Designing a Minibinder for the Copper Chaperone CopZ

The target is the copper chaperone CopZ from Bacillota.

Target sequence: MANLNMDFPIVGKIRSEQIASIEQAVQELPGVQKVRVDSEQNHVSVDYTPGLVTIQRMKEAIESQGCDVSDRGDD

Starting binder sequence: SRKLREMVRILYEIIDIVKRNPDPRQKRVQYRIGKAFDALVAVAVEGPSKDRQLDQALRKLERAARRYSDPRARRELVRKVREARRILAQ

Computed backbone of the complex, before any changes:
Amino acid sequence: MANLNMDFPIVGKIRSEQIASIEQAVQELPGVQKVRVDSEQNHVSVDYTPGLVTIQRMKEAIESQGCDVSDRGDD
Amino acid sequence: SRKLREMVRILYEIIDIVKRNPDPRQKRVQYRIGKAFDALVAVAVEGPSKDRQLDQALRKLERAARRYSDPRARRELVRKVREARRILAQ
């Protein structure tokens, strides 16, 4: 089963008190293998199985914890 | 369906190529692979009314693949994405 790694850049600074709740909310999604909040690079890194979870579902989980995921700046 | 299974297989092959070939465009291509999988799931759940969205996702993936820096990996990626597009068009 192949995995993808996705970085979700966050608008603004990730607060230290948000880290555990973001990791928990994303980790609970079926198909997510690993989640890490990188406060230095200000993104949420997720390893997941495509087809078991969607990019939109992961974005929604992150945003439910008080962060805004930034646009990738693509078309 | 056989068509969708073949497309899944091709998308997994594309993931393998990307993972074996680090590149400044690697994350952009991974993003487009994820979007293509999301669109393929929509076709599987909602039927061929979503084929246009899947075709558009595959076109965006092809454009991202064409920007890969390593020319050998780029050729292999583009070839595989075009194969997926041909299967969708059948």

All structures and binding changes described here come from a model's predictions, not from measurements.

What does K19E do to the starting binder, whose K19 in helix 1 hydrogen bonds to the backbone of target N3? Predicted binding is unchanged, so the parent sequence stays. E19 only grazes N3, and binder Q30 loses its hydrogen bond to the backbone of target N5. Neither bond appears essential.

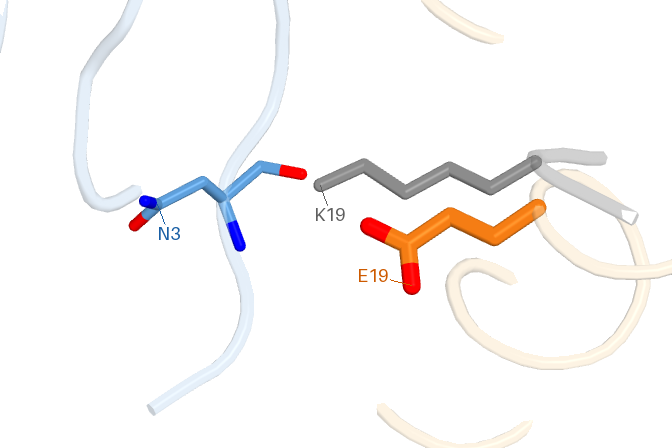
Binder change K19E beside target N3, with the old side chain gray, the new one orange and target residues blue. Throughout, dashed lines are the polar contacts of just the one model drawn; the text goes by what most predictions agree on, which may be fewer bonds.

How does a mutant with F37L and K60V fare, given that F37 in helix 2 rests on target P50 and K60 in helix 3 has no lasting contact? Predicted binding is reduced, and both changes are dropped. L37 still meets P50 and V60 stays clear of the target, but binder Y12 loses contact with target A2. Leucine may cover the proline ring less well than a flat aromatic does, though K60V could also contribute.

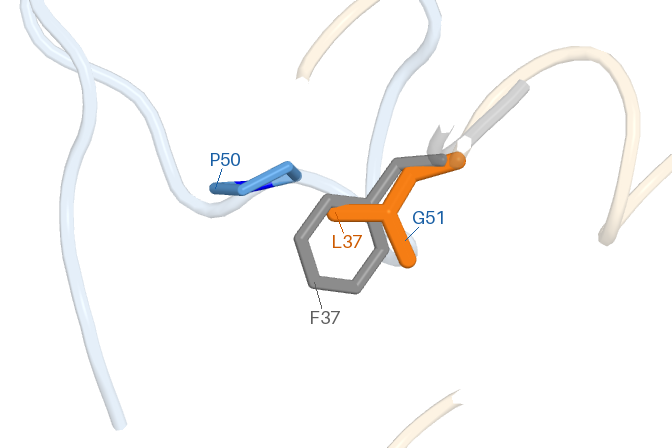
F37L with target P50 and G51.

What if F37M is paired with V41E, replacing the helix 2 residues that lie against target P50 and G51, respectively? The model finds no difference in binding, and the parent sequence stands. M37 keeps the P50 contact, while E41 forms a salt bridge with target R57. Both changes may be harmless, or one may offset the other.

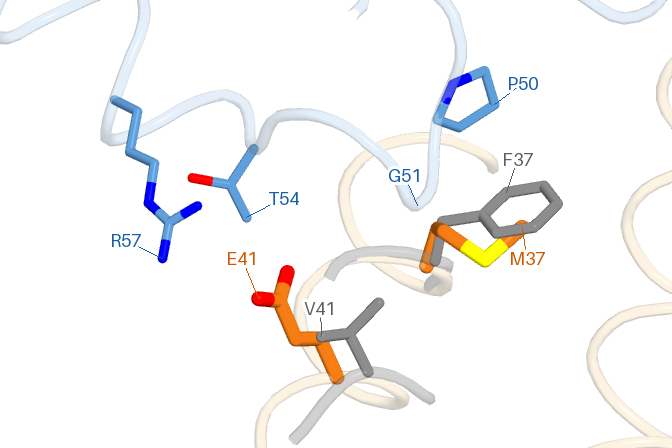
F37M and V41E with target P50, G51, T54 and R57.

In helix 2, K27 hydrogen bonds to target N5 and forms a salt bridge with target D7, while I33 sits against target L4. What follows from K27R with I33V? Predicted binding holds level, and neither is kept. Arginine preserves the positive charge and both interactions. The shorter V33 hardly reaches L4, apparently at little cost.

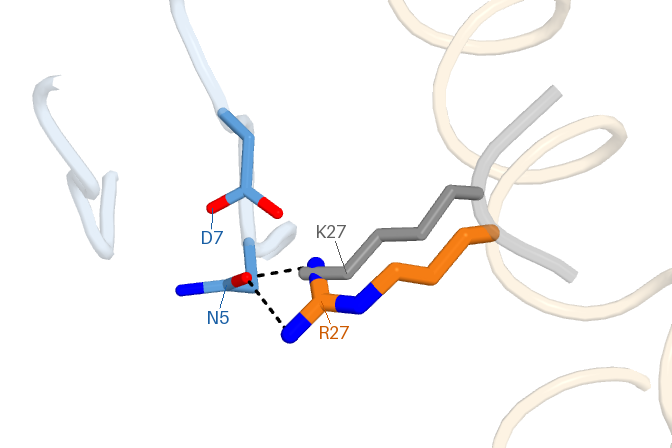
K27R with target N5 and D7.

What is the effect of L77M, at a helix 4 position with no stable target contact? This mutant is more likely to bind, by the model, and becomes the parent sequence. M77 makes no stable target contact either, so the contacts do not explain the gain. An effect on the binder's own packing is possible.

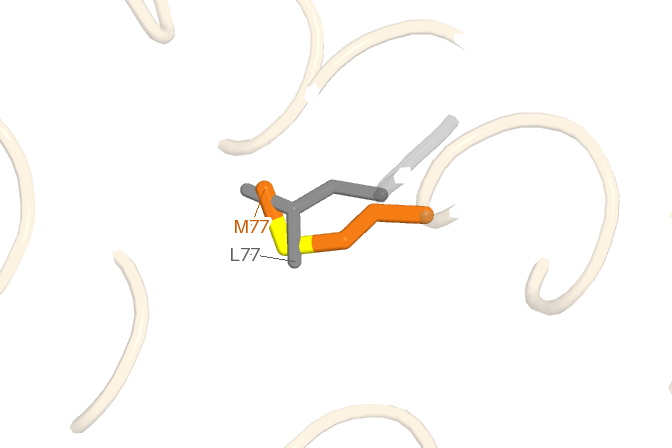
L77M, with no target residue near enough to be drawn.

In this parent sequence, R63 in helix 3 hydrogen bonds to the backbone of target D75. What does R63N do? It leaves predicted binding unchanged and is set aside. The shorter N63 no longer holds on to the target, suggesting that this bond to the very end of the chain adds little.

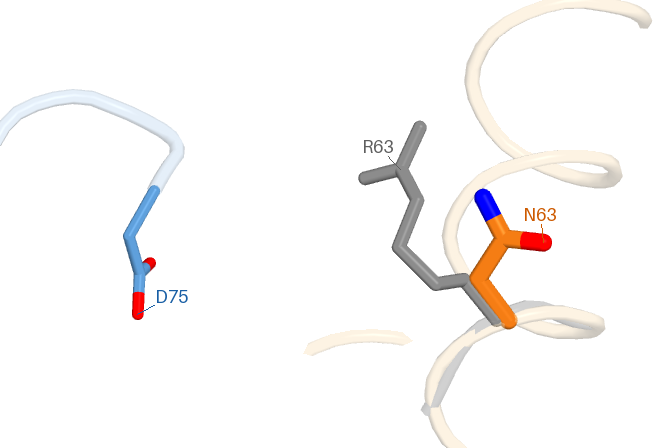
R63N with target D75.

How does I15M perform, where I15 in helix 1 nestles against target A2 and L4? Predicted binding stays about the same, so isoleucine remains. M15 additionally reaches target N3 and P50, and binder Y31 gains contact with target I55. However, binder Y12, K19 and Q30 lose hydrogen bonds to the target backbone at P50, N3 and N5, respectively. The extra packing may simply balance those losses.

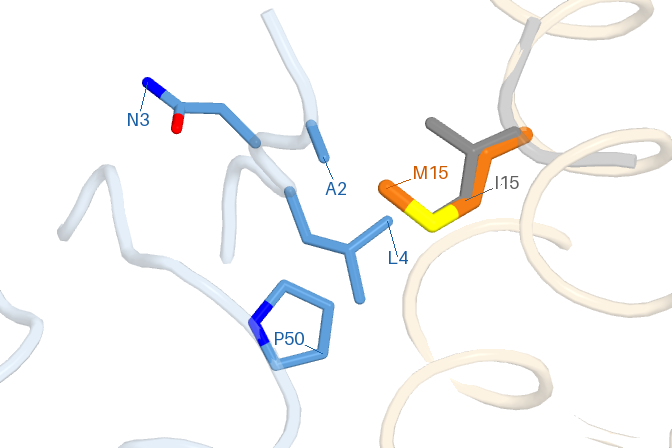
I15M with target A2, N3, L4 and P50.

What about I15V together with K19N, altering both the contact with target A2 and L4 and the hydrogen bond to the backbone of target N3? Predicted binding is improved, and both changes enter the parent sequence. V15 and N19 retain those interactions with shorter side chains. Binder Y12 shifts its packing from target A2 to P50, and binder Q30 loses its bond to target N5. Helix 1 may sit more comfortably this way, but neither change can be credited alone.

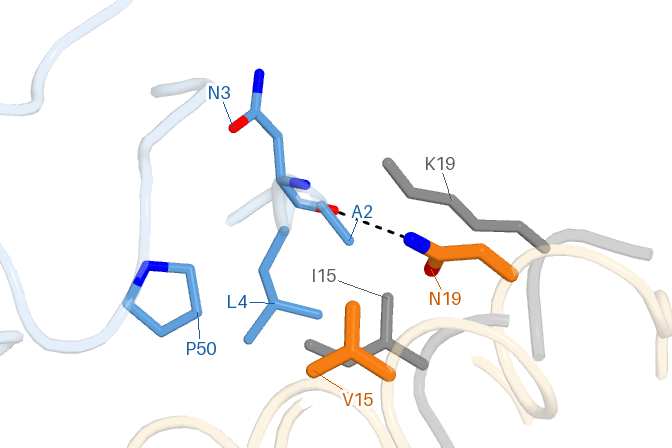
I15V and K19N with target A2, N3, L4 and P50.

V15 now touches target A2 and L4, and F37 covers target P50 and G51. What happens with V15I and F37L? The mutant is less likely to bind, by the model, and is discarded. I15 keeps both its partners, but L37 touches only P50, and binder Y12 loses its packing there. F37L has now appeared in two setbacks, which makes it a suspect, although it has never been tested alone.

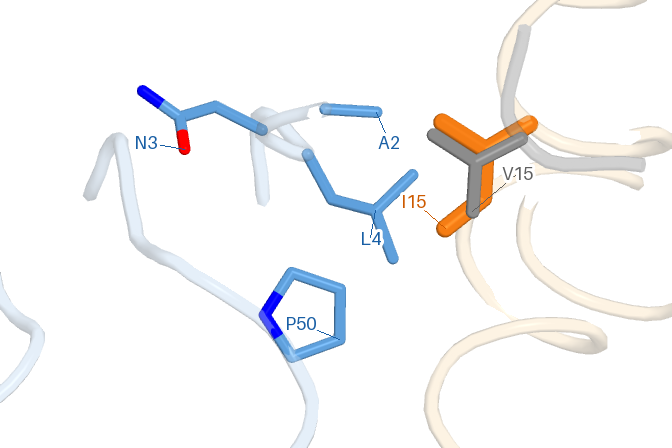
V15I with target A2, N3, L4 and P50.

In helix 2, R32 lies against target D74 and hydrogen bonds to its backbone, while G34 faintly touches target L4, Y48 and I55. How do R32N and G34A affect things? Together they reduce predicted binding, so the parent sequence is retained. N32 lets go of the target, A34 presses on I55, and binder Y31 picks up target G73. The lost arginine contact could be responsible, or even a methyl group at position 34 could crowd the interface.

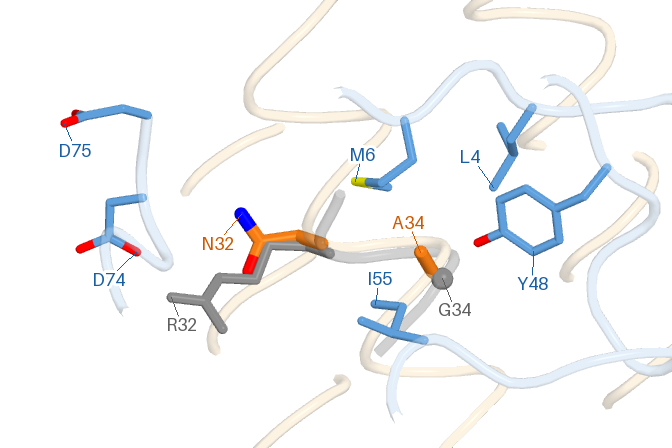
G34A and R32N with target L4, M6, Y48, I55, D74 and D75.

What does R63A do, now that R63 has no persistent target contact? Predicted binding is unaffected, and the change is not adopted. A63 is also out of contact, and binder Y12 loses its packing on target M1. As with R63N, the arginine seems dispensable.

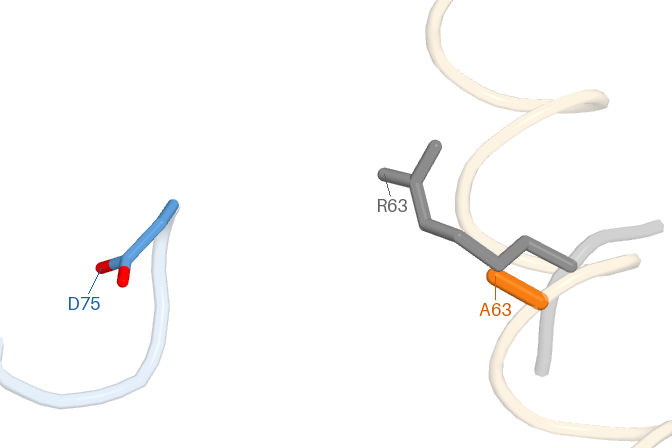
R63A with target D75.

Suppose V15A alters the residue against target A2 and L4, and G34S alters the glycine close to target L4, Y48 and I55. What results? Predicted binding is reduced, and neither change survives. A15 only brushes its partners, whereas S34 contacts Y48 and I55 and hydrogen bonds to Y48. Thinner packing at position 15 may be the cause. Yet both mutants that add a side chain at 34 lose ground, hinting that this spot has little room.

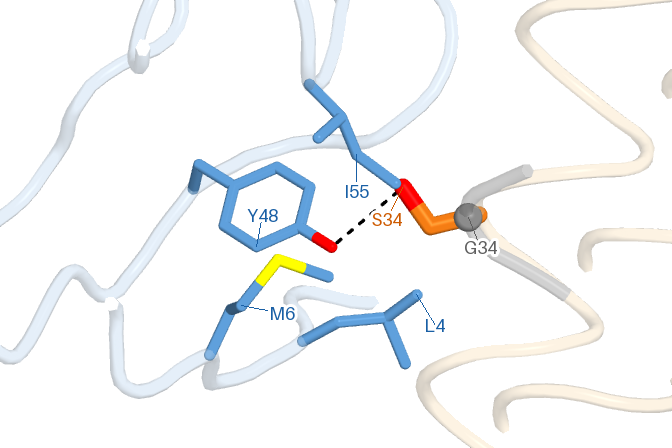
G34S with target L4, M6, Y48 and I55.

Q30 in helix 2 leans on target L4. How does Q30S compare? It is about as likely to bind, by the model, and Q30 stays. Serine makes only glancing contact with target L4 and N5, so the longer side chain seems to contribute little.

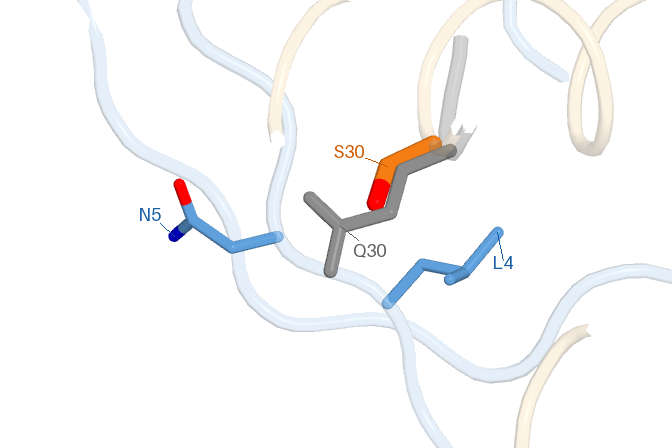
Q30S with target L4 and N5.

What does R32Q do to the residue that touches target D74 and bonds to its backbone? Predicted binding is unchanged, as is the parent sequence. Q32 scarcely meets D74. Since this contact can be given up, suspicion for the earlier R32N and G34A result shifts toward G34A, though asparagine need not behave like glutamine.

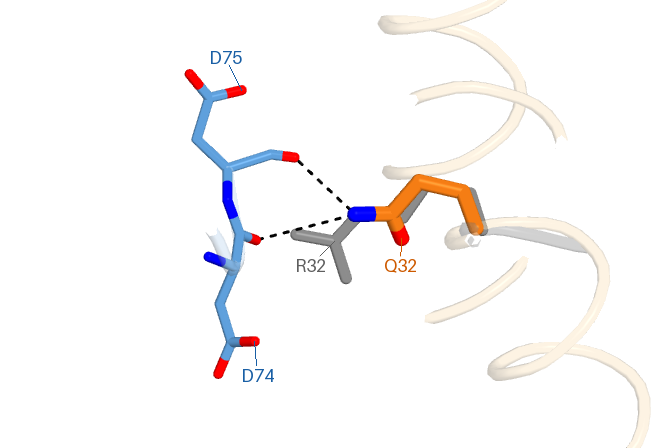
R32Q with target D74 and D75.

How does F37H fare in place of the phenylalanine over target P50 and G51? Predicted binding is sharply reduced, and F37 is kept. H37 still meets P50 but no longer G51. This single change shows that the position matters in the model. Histidine is smaller and more polar, so a ring alone is probably not enough, and a sizeable nonpolar surface seems to be needed.

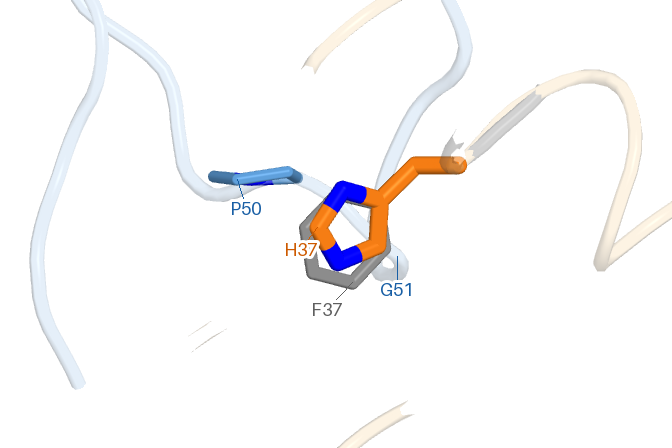
F37H with target P50 and G51.

What comes of R28K and I33M in helix 2, where R28 just grazes target D75 and I33 contacts target L4? The model sees no shift in binding, and both are passed over. K28 has no regular contact, and M33 takes over the packing on L4. Position 33 seems to accept different nonpolar shapes.

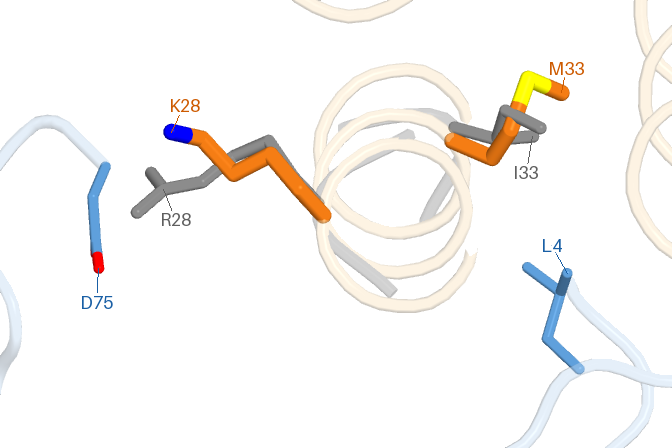
I33M and R28K with target L4 and D75.

Y31 in helix 2 spreads over target M6, I55 and R72, and K35 also lies along I55. What do Y31H and K35R do? Predicted binding is unchanged, so the parent sequence carries on. H31 keeps M6 and trades its other partners for packing and a hydrogen bond with target D74. R35 stays on I55, while binder Y12 loses target M1. The new polar contact may make up for the lost packing.

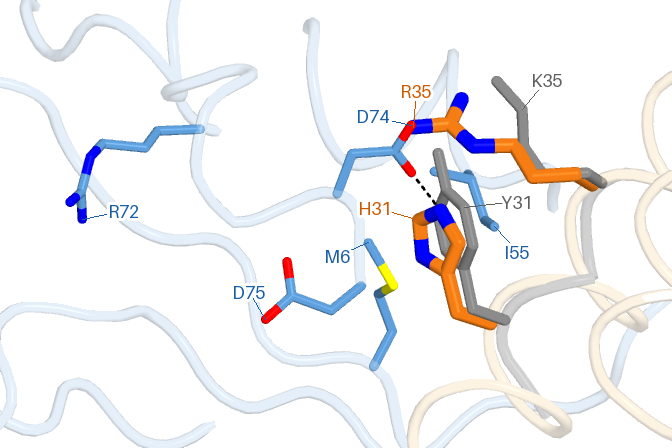
Y31H and K35R with target M6, I55, R72, D74 and D75.

What if I33L is combined with F37P, replacing the side chains on target L4 and on target P50 and G51? This mutant is far less likely to bind, by the model, and is rejected. The model cannot place it reliably on the target, so no new contacts can be read. Proline is the likelier cause, since it removes the aromatic ring and tends to disrupt a helix, while position 33 has tolerated valine and methionine.

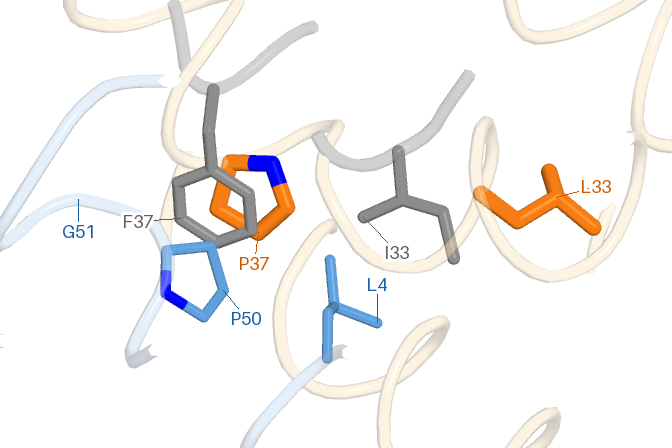
F37P and I33L, overlaid on the parent sequence's pose, with target L4, P50 and G51.

In helix 2, R25 has no lasting target contact and R28 only skims target D75. How does reversing both charges with R25E and R28E turn out? Predicted binding is improved, and both changes are kept. E25 remains out of contact, but E28 forms a salt bridge with target R72, and binder Y31 gains packing on target D75. Two like-charge pairings also appear, binder E28 near target D74 and binder R32 near target R72. The salt bridge may outweigh them, although a contribution from R25E cannot be excluded.

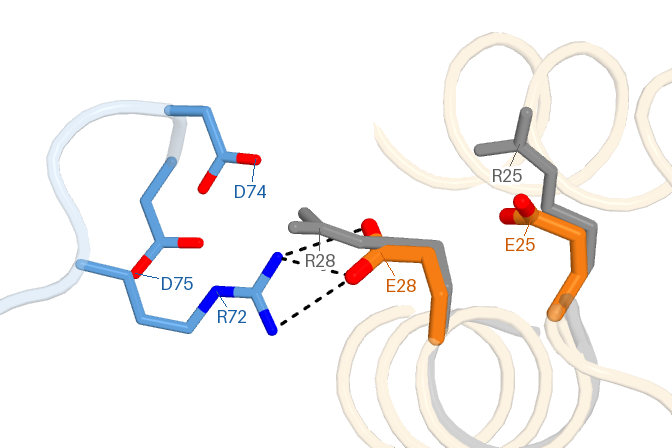
R28E and R25E with target R72, D74 and D75.

That mutant is the best design overall. It carries I15V, K19N, R25E, R28E and L77M, its modelled interface is confident, and its predicted binding is greatly improved over the start.

Final binder sequence: SRKLREMVRILYEIVDIVNRNPDPEQKEVQYRIGKAFDALVAVAVEGPSKDRQLDQALRKLERAARRYSDPRARREMVRKVREARRILAQ

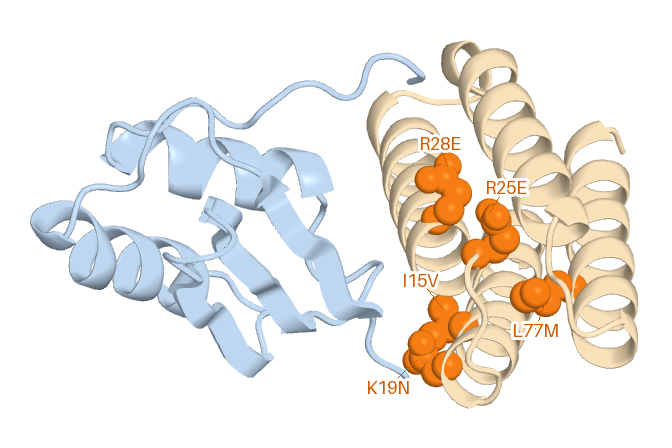
The whole final complex, with the target pale blue, the binder pale orange and side chains that differ from the start as orange spheres.

What, then, does CopZ want from a binder? The predictions favor a large nonpolar side chain at binder position 37 over target P50 and G51, with phenylalanine the best supported and methionine possible alongside V41E. They also favor glycine at 34, facing target L4, Y48 and I55. In helix 1, the preferred pairing is V15 against target A2 and L4 with N19 bonding to the backbone of target N3, while binder Y12 covers target M1 and P50.

Around this center, the model supports a positive residue at binder position 27 for target N5 and D7, a ring at 31 on target M6, and a nonpolar residue at 33 on target L4. Binder D38 bonds to the backbone of target I55 and Q56, but its importance is untested. The predictions also favor glutamates at binder positions 25 and 28, the latter pairing with target R72, and methionine at 77 for reasons the contacts do not reveal. Binder positions 30, 32 and 63 have some latitude. The clearest thing to avoid, by the model, is histidine at 37. Proline or leucine there, a side chain at 34 and alanine at 15 are also disfavored, though each is seen only alongside another change.